# Fitting a nanobody to an AsnC family regulator

How does a binder grip a surface that is part oily and part polar? This site, on an AsnC family transcriptional regulator from the Terrabacteria group, mixes leucines, alanines and prolines with charged side chains and exposed backbone. Covering nonpolar atoms can pay, but burying a polar group without a partner carries a cost.

Target sequence: MASWTFLTNHAHVLLCVAHDPGIRHRDLAERVGITERAAQRIVTDLVDAGYLKREKVGRRNRYQLDPTLPLRHPLERDHAIGEILAVLQDKPGEE

Starting nanobody: QVQLQESGGGLVQPGGSLRLSCAASGTTIRYNLMGWYRQAPGKERELVASIWGSGNTFYAESVEGRFTISRDNVKNTLYLQMNSLKPEDTAMYYCRDWKYNSWGQGTQVTVSS

Here is the predicted structure of the unmutated complex.
């Protein structure tokens, strides 16, 4: 298992949500490799900053992801989050 | 080599409907983040709607509930269904493939008061 990764867990959460907008926090935590409490905090951060818009569908949350918001670090904020996420999408046709 | 061709724009009265199409070649849009943008005279180009390969959608607040983004993977074509059109929806509408940062030439939508 790698000791570090190029992207933060906020970006990993966004990748999961882009793929599955109704992902449960338990499954999100498992995929990202963090605790469910940490996943909940990251989702809250992303909603508060406008990257995610939360809606309820029955008992479950569903998320809209705004791809146009800028990256947050000064070295990268001339680029939108959608530029990174779009490159990292799953390969076509598998499964 | 990616080409996006928008169509379906035109002149419509307030409250009317239009359906925009974006035919794609050189890319398979099924898996890509695709979007519709618009640019009114003297304003910056803005995102109207986007759709991920998963089907996850995003809408600008100004169009939510009135516009619907969709795609036909067989025809490799992106759509924007525009209902309850308002004069402020008047703009040149552009299709974007985010993966290749490719844009179409645009199609004009004019909503006359």
């Amino acid at each position: 298992m790698a000791s570090w990764t190029f992207l933060t867990n906020h970006a990993h959460v966004l990748l999961c949500v882009a793929h599955d907008p109704g992902i449960r926090h338990r499954d999100l935590a498992e995929r990202v490799g963090i605790t469910e409490r940490a996943a909940q905090r990251i989702v809250t951060d992303l909603v508060d900053a406008g990257y995610l818009k939360r809606e309820k569908v029955g008992r479950r949350n569903r998320y809209q992801l705004d791809p146009t918001l800028p990256l947050r670090h000064p070295l990268e904020r001339d680029h939108a989050i959608g530029e990174i996420l779009a490159v990292l999408q799953d390969k076509p046709g598998e499964e | 080599q990616v080409q996006l061709q928008e169509s379906g724009g035109g002149l419509v009265q307030p409250g009317g409907s239009l359906r925009l199409s974006c035919a794609a070649s050189g890319t398979t849009i099924r898996y890509n983040l695709m979007g519709w943008y618009r640019q009114a005279p003297g304003k910056e180009r803005e995102l109207v709607a986007s759709i991920w390969g998963s089907g996850n959608t995003f809408y600008a607040e100004s169009v939510e509930g009135r516009f619907t983004i969709s795609r036909d993977n067989v025809k490799n074509t992106l759509y924007l269904q525009m209902n309850s059109l308002k004069p402020e929806d008047t703009a040149m509408y552009y299709c974007r493939d985010w993966k290749y940062n490719s844009w179409g030439q645009g199609t004009q939508v004019t909503v006359s008061s």

The nanobody has 113 residues, and CDR1, CDR2 and CDR3 are its binding loops. Numbering runs sequentially along each chain and follows no antibody scheme. Every structure and every change in binding here comes from computation, not measurement. Each step edits the current lead, at first the starting nanobody, and is compared with it.

## Step 1: Asn32Thr, Leu33Ile and Phe58Leu

Q: What happens when two CDR1 edits accompany one in CDR2?

A: Predicted affinity falls sharply, and the edits are dropped. Beforehand, binder Phe58 lies against target Leu65, Asp66 and Pro67, Leu33 meets target Pro67 and Ala86, and Asn32 only brushes target Gln89. The variant has no reliable modelled position. Losing the broad ring may matter, but the three edits cannot be separated.

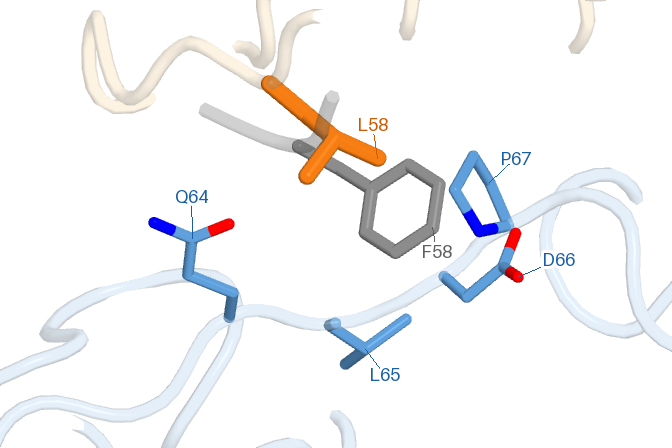
Phe58Leu beside target Leu65, Asp66 and Pro67, with the old side chain gray, the new one orange and target residues blue. These views use one predicted model apiece and draw its polar contacts as dashes; the text goes by what most predictions agree on, which may be fewer bonds.

## Step 2: Tyr31Gln, Ser50Leu and Phe58Asn

Q: How does the design fare with two rings swapped for amides and a serine enlarged?

A: It ranks far lower, with no trustworthy pose, so the lead stays. The edits remove binder Tyr31 from target Pro92 and Phe58 from the target's Leu65–Pro67 stretch. Amides probably cover these prolines poorly, and leucine could be crowded where Ser50 grazes target Pro67.

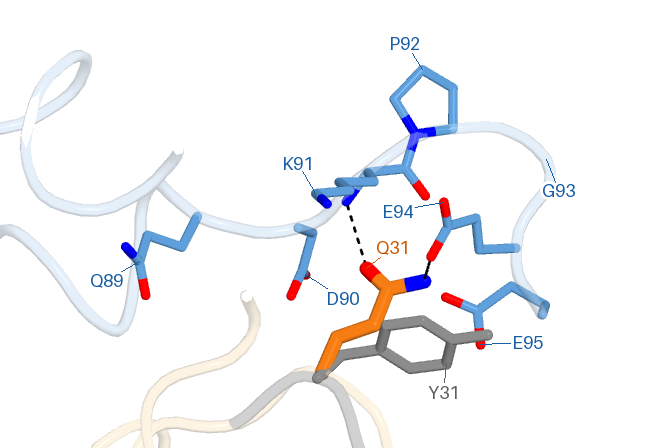
Tyr31Gln near target Lys91, Pro92 and Gly93.

## Step 3: Leu33Gln, Ser50Asn and Lys99Arg

Q: What follows from one edit in each binding loop?

A: The model makes binding much less likely, and none is kept. Binder Ser50 and Lys99 have only glancing contacts, with target Pro67 and Ala86 respectively, whereas Leu33 rests on both. A polar glutamine may suit that nonpolar spot badly, though without a dependable pose this remains a guess.

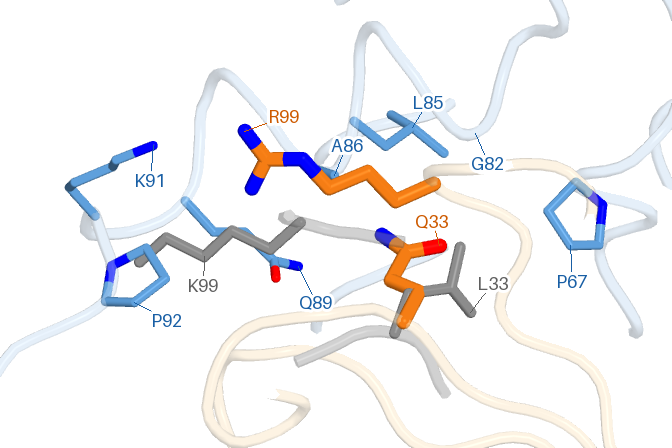
Leu33Gln and Lys99Arg near target Pro67, Ala86 and Gln89.

## Step 4: Tyr31Phe

Q: What does removing a hydroxyl from this CDR1 ring do?

A: The edit is predicted to be tolerated, ranking about level, and the lead is unchanged. Binder Tyr31 sits against target Pro92, while phenylalanine only skims target Gln89. Neither the hydroxyl nor that exact ring placement seems essential.

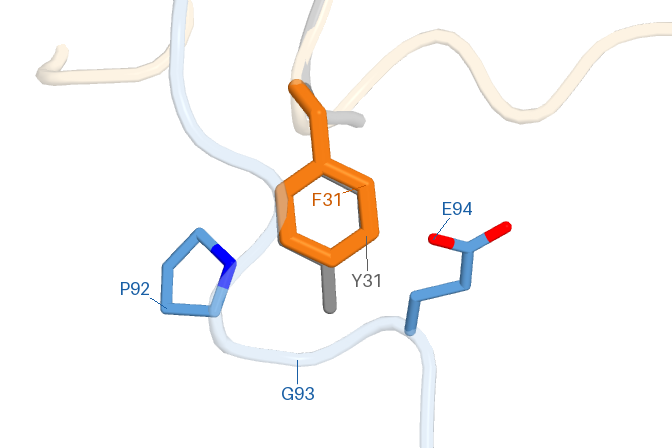
Tyr31Phe near target Pro92, Gly93 and Glu94.

## Step 5: Tyr31Phe, Trp52Tyr and Thr57Ala

Q: What if the same edit comes with two in CDR2?

A: Predicted affinity rises, and all three enter the current lead. Binder Trp52 covers target Ala18, Leu65, Leu85 and Gln89. Tyrosine keeps all but Gln89 and adds a hydrogen bond to the Leu65 backbone. Binder Phe31 and Ala57 touch only lightly, and Leu33 trades target Pro67 for Gly82. The new bond is a plausible source of the gain, but this step does not isolate it.

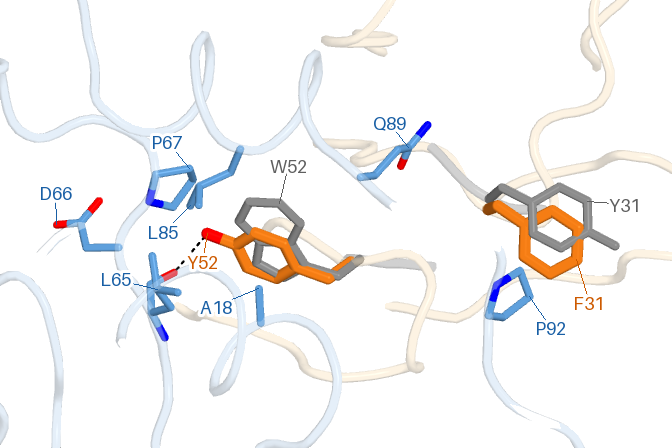
Trp52Tyr and Tyr31Phe with target Ala18, Leu65, Leu85 and Pro92.

## Step 6: Trp98Ser

Q: What comes of replacing the CDR3 tryptophan with serine?

A: The edit is expected to hurt badly and is discarded. Binder Trp98 spreads across target Pro67, Thr68, Ala80, Gly82 and Glu83, and the serine variant cannot be placed with confidence. Small target residues leave room for a broad, flat ring, and serine presumably leaves that surface uncovered.

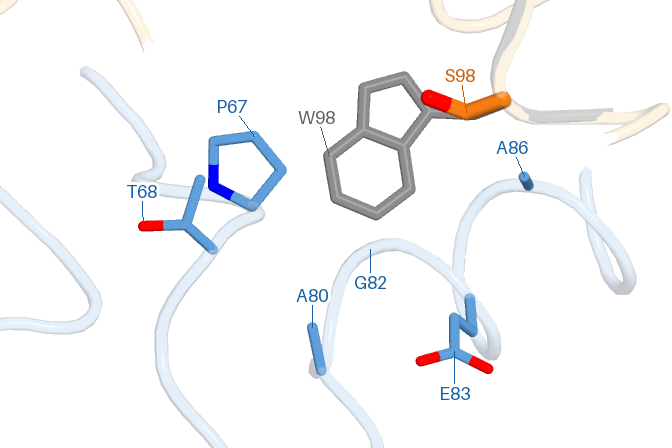
Trp98Ser, overlaid on the earlier pose, with target Pro67, Thr68, Ala80, Gly82 and Glu83.

## Step 7: Phe58Val

Q: How does valine compare with phenylalanine at this CDR2 position?

A: It ranks far lower, so Phe58 stays. The binder's ring lies along target Gln64, Leu65, Asp66 and Pro67, and with valine no convincing complex emerges. Being nonpolar is apparently not enough, as a short, branched side chain cannot span this stretch. Losing the ring could also account for steps 1 and 2.

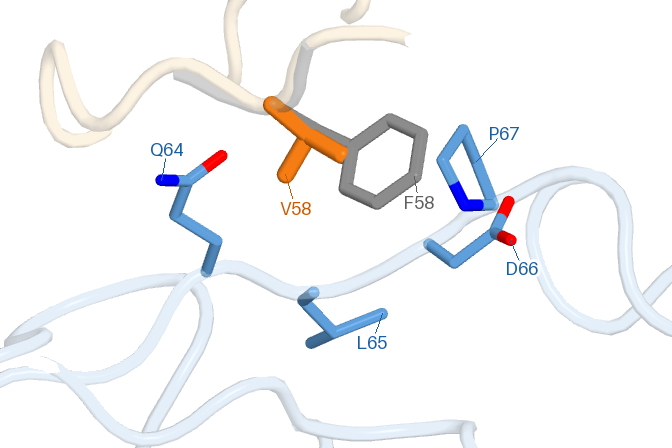
Phe58Val, overlaid on the earlier pose, along target Gln64 to Pro67.

## Step 8: Leu33Trp, Tyr52Phe and Phe58Val

Q: What happens when that valine is combined with two aromatic edits?

A: The set is predicted to be severely damaging and is left behind. It adds bulk where binder Leu33 meets target Gly82 and Ala86, and removes the Tyr52 hydroxyl that bonds to the target's Leu65 backbone. The pose becomes uncertain. Since Phe58Val does as much alone, little can be learned about the other two.

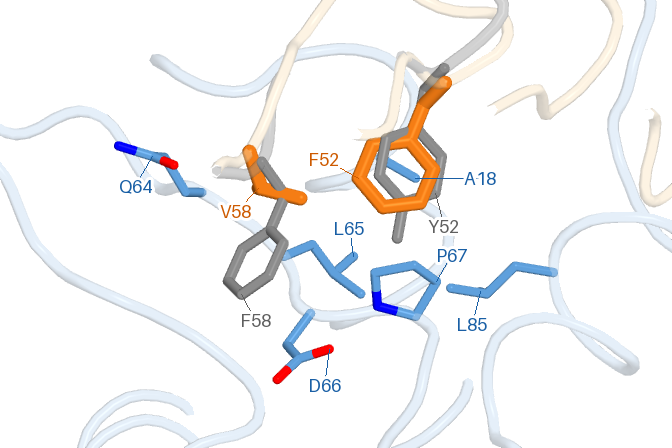
Tyr52Phe and Phe58Val, overlaid on the earlier pose, near target Ala18, Leu65 and Pro67.

## Step 9: Asn56Ile

Q: What does a nonpolar side chain do in place of this CDR2 amide?

A: The design ranks higher and becomes the current lead. Binder Asn56 touches target Pro21 and hydrogen-bonds to the Tyr63 backbone. Isoleucine gives up that bond but nestles among target Ala18, Pro21, Tyr63, Gln64 and Leu65, suggesting that filling this patch is worth more. Binder Tyr52 also shifts its hydrogen bond from the backbone of target Leu65 to that of Leu85.

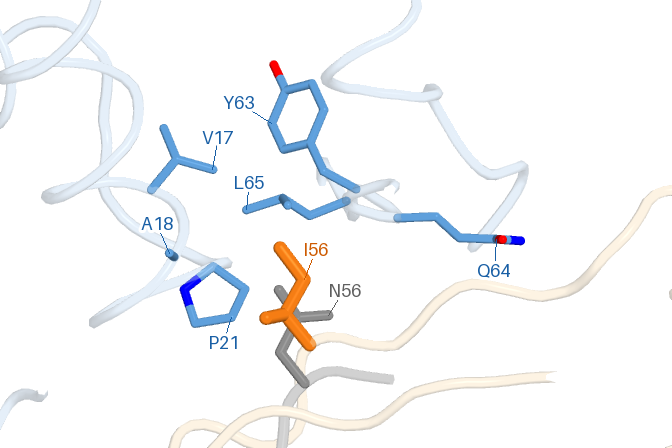
Asn56Ile among target Ala18, Pro21, Tyr63, Gln64 and Leu65.

## Step 10: Ile56Met

Q: And what about methionine at the same position?

A: Predicted affinity rises again, and Met56 is carried forward. It keeps isoleucine's contacts except target Tyr63, while binder Tyr52 regains its packing and backbone bond with target Leu65. Perhaps the flexible, unbranched chain lets its neighbor settle better, though the contacts alone do not clearly explain the gain.

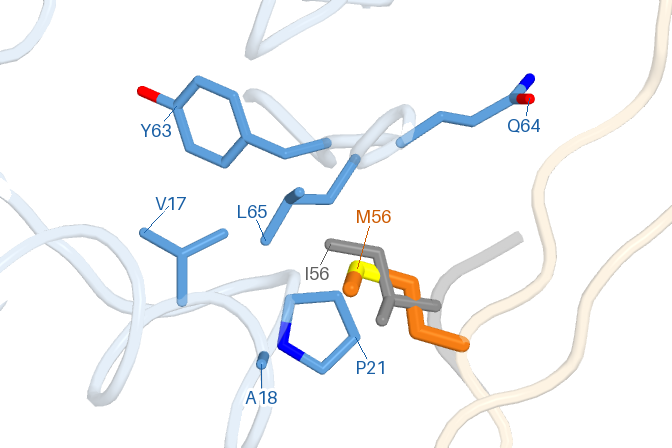
Ile56Met among target Ala18, Pro21, Gln64 and Leu65.

## Step 11: Arg30Asn

Q: What is the effect of removing a positive charge from CDR1?

A: Predicted affinity holds about steady, and the lead keeps arginine. Binder Arg30 forms a salt bridge with target Glu95, whereas asparagine finds no lasting partner. Glu95 is the last residue of the chain, so the pair is probably mobile, wet and worth little.

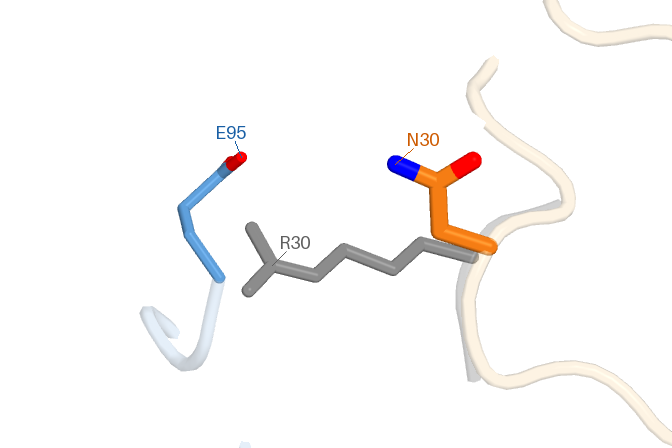
Arg30Asn beside target Glu95.

## Step 12: Tyr52Thr

Q: How does a smaller hydroxyl-bearing residue fare at this CDR2 position?

A: By the model, the variant is far less likely to bind, and Tyr52 remains. The binder's tyrosine rests on target Ala18 and Leu65 and bonds to the Leu65 backbone. Threonine yields no credible pose, probably because it is too short to fill the space or reach that backbone.

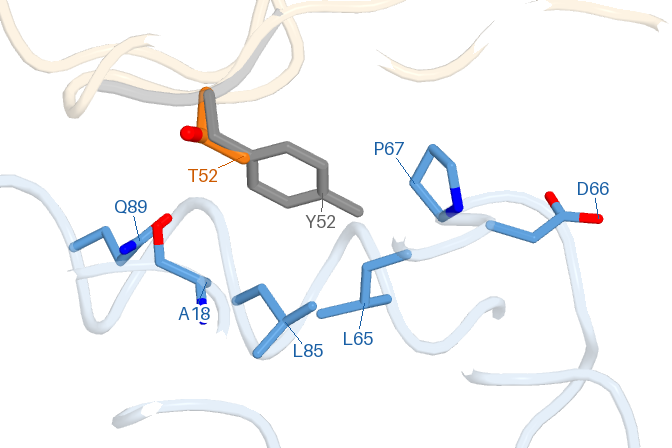
Tyr52Thr, overlaid on the earlier pose, near target Ala18, Leu65 and Leu85.

## Step 13: Tyr59Phe

Q: What happens when a different CDR2 tyrosine loses its hydroxyl?

A: The ranking hardly moves, and the edit is not adopted. Binder Tyr59 hydrogen-bonds to target Gln64 through its own backbone, so the hydroxyl is not involved. Phenylalanine retains only a faint contact with Gln64, which suggests that this bond is also minor.

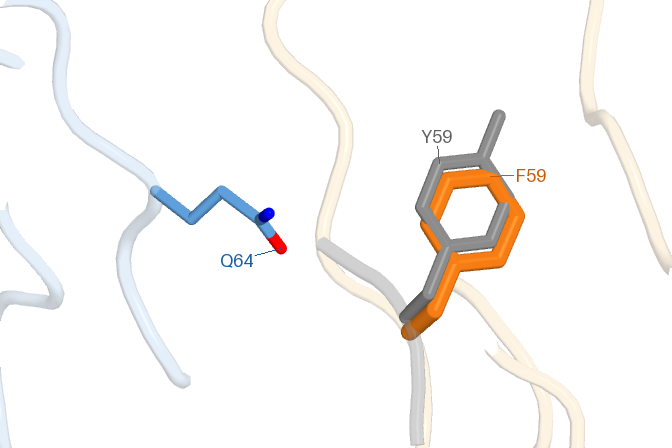
Tyr59Phe beside target Gln64.

## Step 14: Phe31Leu, Ser50Thr and Ser54Asn

Q: How do three chemically conservative edits fare together?

A: They are expected to hurt greatly and are set aside. Binder Phe31 by now lies on target Pro92 and Gly93, while leucine merely grazes Gln89 and Asp90. Thr50 keeps serine's contact with target Pro67, and Asn54 bonds to the backbone of target His19 as well as Ala18. However, binder Met56 loses target Ala18 and Leu65. Lost packing may outweigh the extra bond, but no single edit can be blamed.

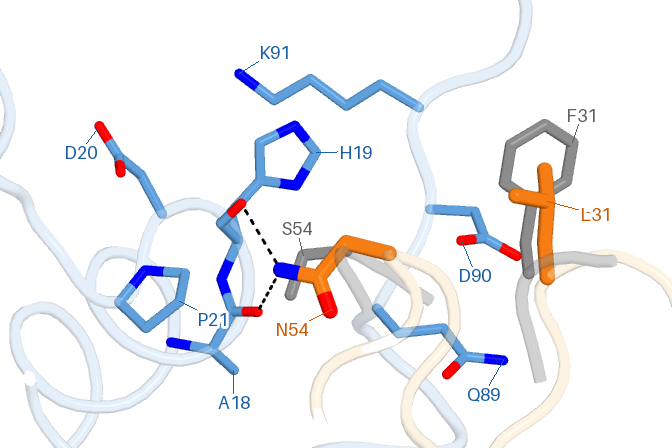
Ser54Asn and Phe31Leu near target Ala18, His19, Gln89 and Asp90.

## Step 15: Tyr52Trp

Q: What does the original tryptophan do in this newer setting?

A: Predicted affinity falls, and tyrosine is retained. Tryptophan reaches more of the target, adding Leu85 and Gln89, but lacks the bond to the Leu65 backbone. Binder Ser50 also loses target Pro67, which Leu33 picks up. A ring with a well-placed hydroxyl seems preferable to a larger one, supporting the interpretation of step 5.

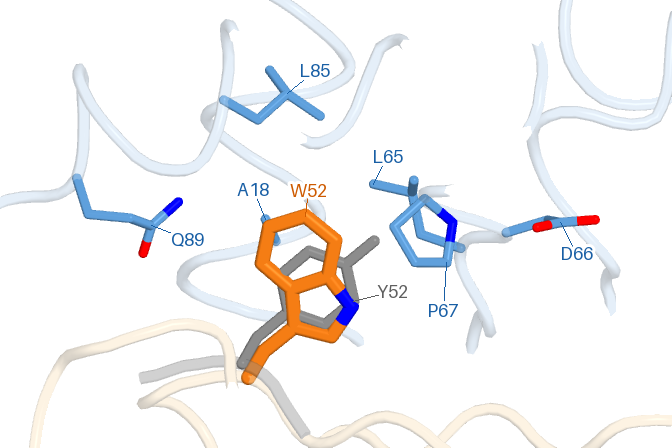
Tyr52Trp near target Ala18, Leu65, Leu85 and Gln89.

## Step 16: Phe31Asn, Met56Asn and Ala57Thr

Q: What results from an amide in CDR1 plus two original CDR2 residues?

A: The design ranks far lower, and the lead stands. Binder Asn31 leaves target Pro92 and Gly93, while position 57 still just brushes target Gln64. Asn56 bonds to the backbone of target Val17 and Tyr63, but of methionine's packing keeps only Pro21. This fits step 9, although the loss of Phe31 may contribute.

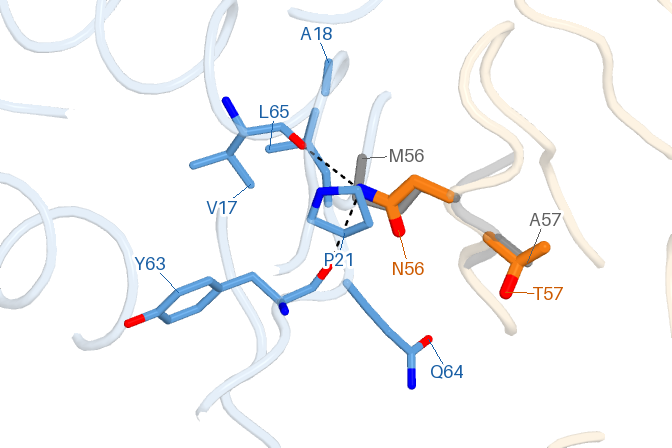
Met56Asn and Ala57Thr near target Val17, Pro21, Tyr63 and Gln64.

## What this target wants

The best design carries Tyr31Phe, Trp52Tyr, Asn56Met and Thr57Ala. It ranks far higher than the start, with a moderately confident predicted interface.

Final sequence: QVQLQESGGGLVQPGGSLRLSCAASGTTIRFNLMGWYRQAPGKERELVASIYGSGMAFYAESVEGRFTISRDNVKNTLYLQMNSLKPEDTAMYYCRDWKYNSWGQGTQVTVSS

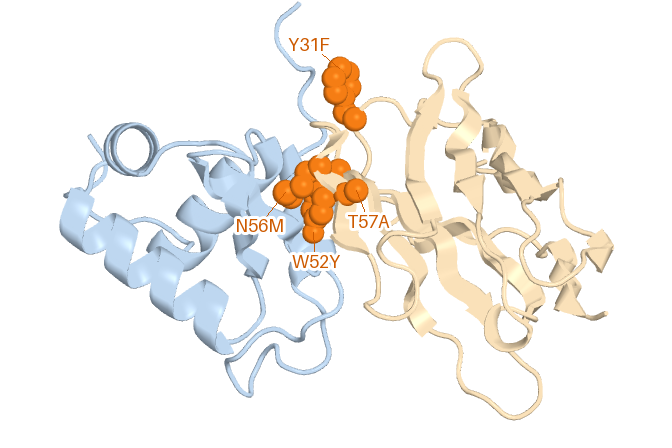
The final complex, with the target pale blue, the binder pale orange and side chains that differ from the start as orange spheres.

The predictions favor broad aromatic side chains at binder positions 58 and 98: phenylalanine along target Gln64–Pro67, and tryptophan across Pro67, Thr68 and the helix around Gly82. At binder 52 they favor tyrosine, which covers target Ala18 and can reach the backbone. At 56 they favor a nonpolar chain against target Ala18, Pro21 and Leu65, with methionine the best of those tried.

The outlying salt bridge from binder Arg30 and the hydroxyls at 31 and 59 appear dispensable. Binder Leu33, Ser50 and Ser54, like the ring at 31, are replaced only in groups, so their individual needs remain open. The predictions argue against shrinking the rings at 52, 58 or 98, and against trading the packing at 56 for hydrogen bonds.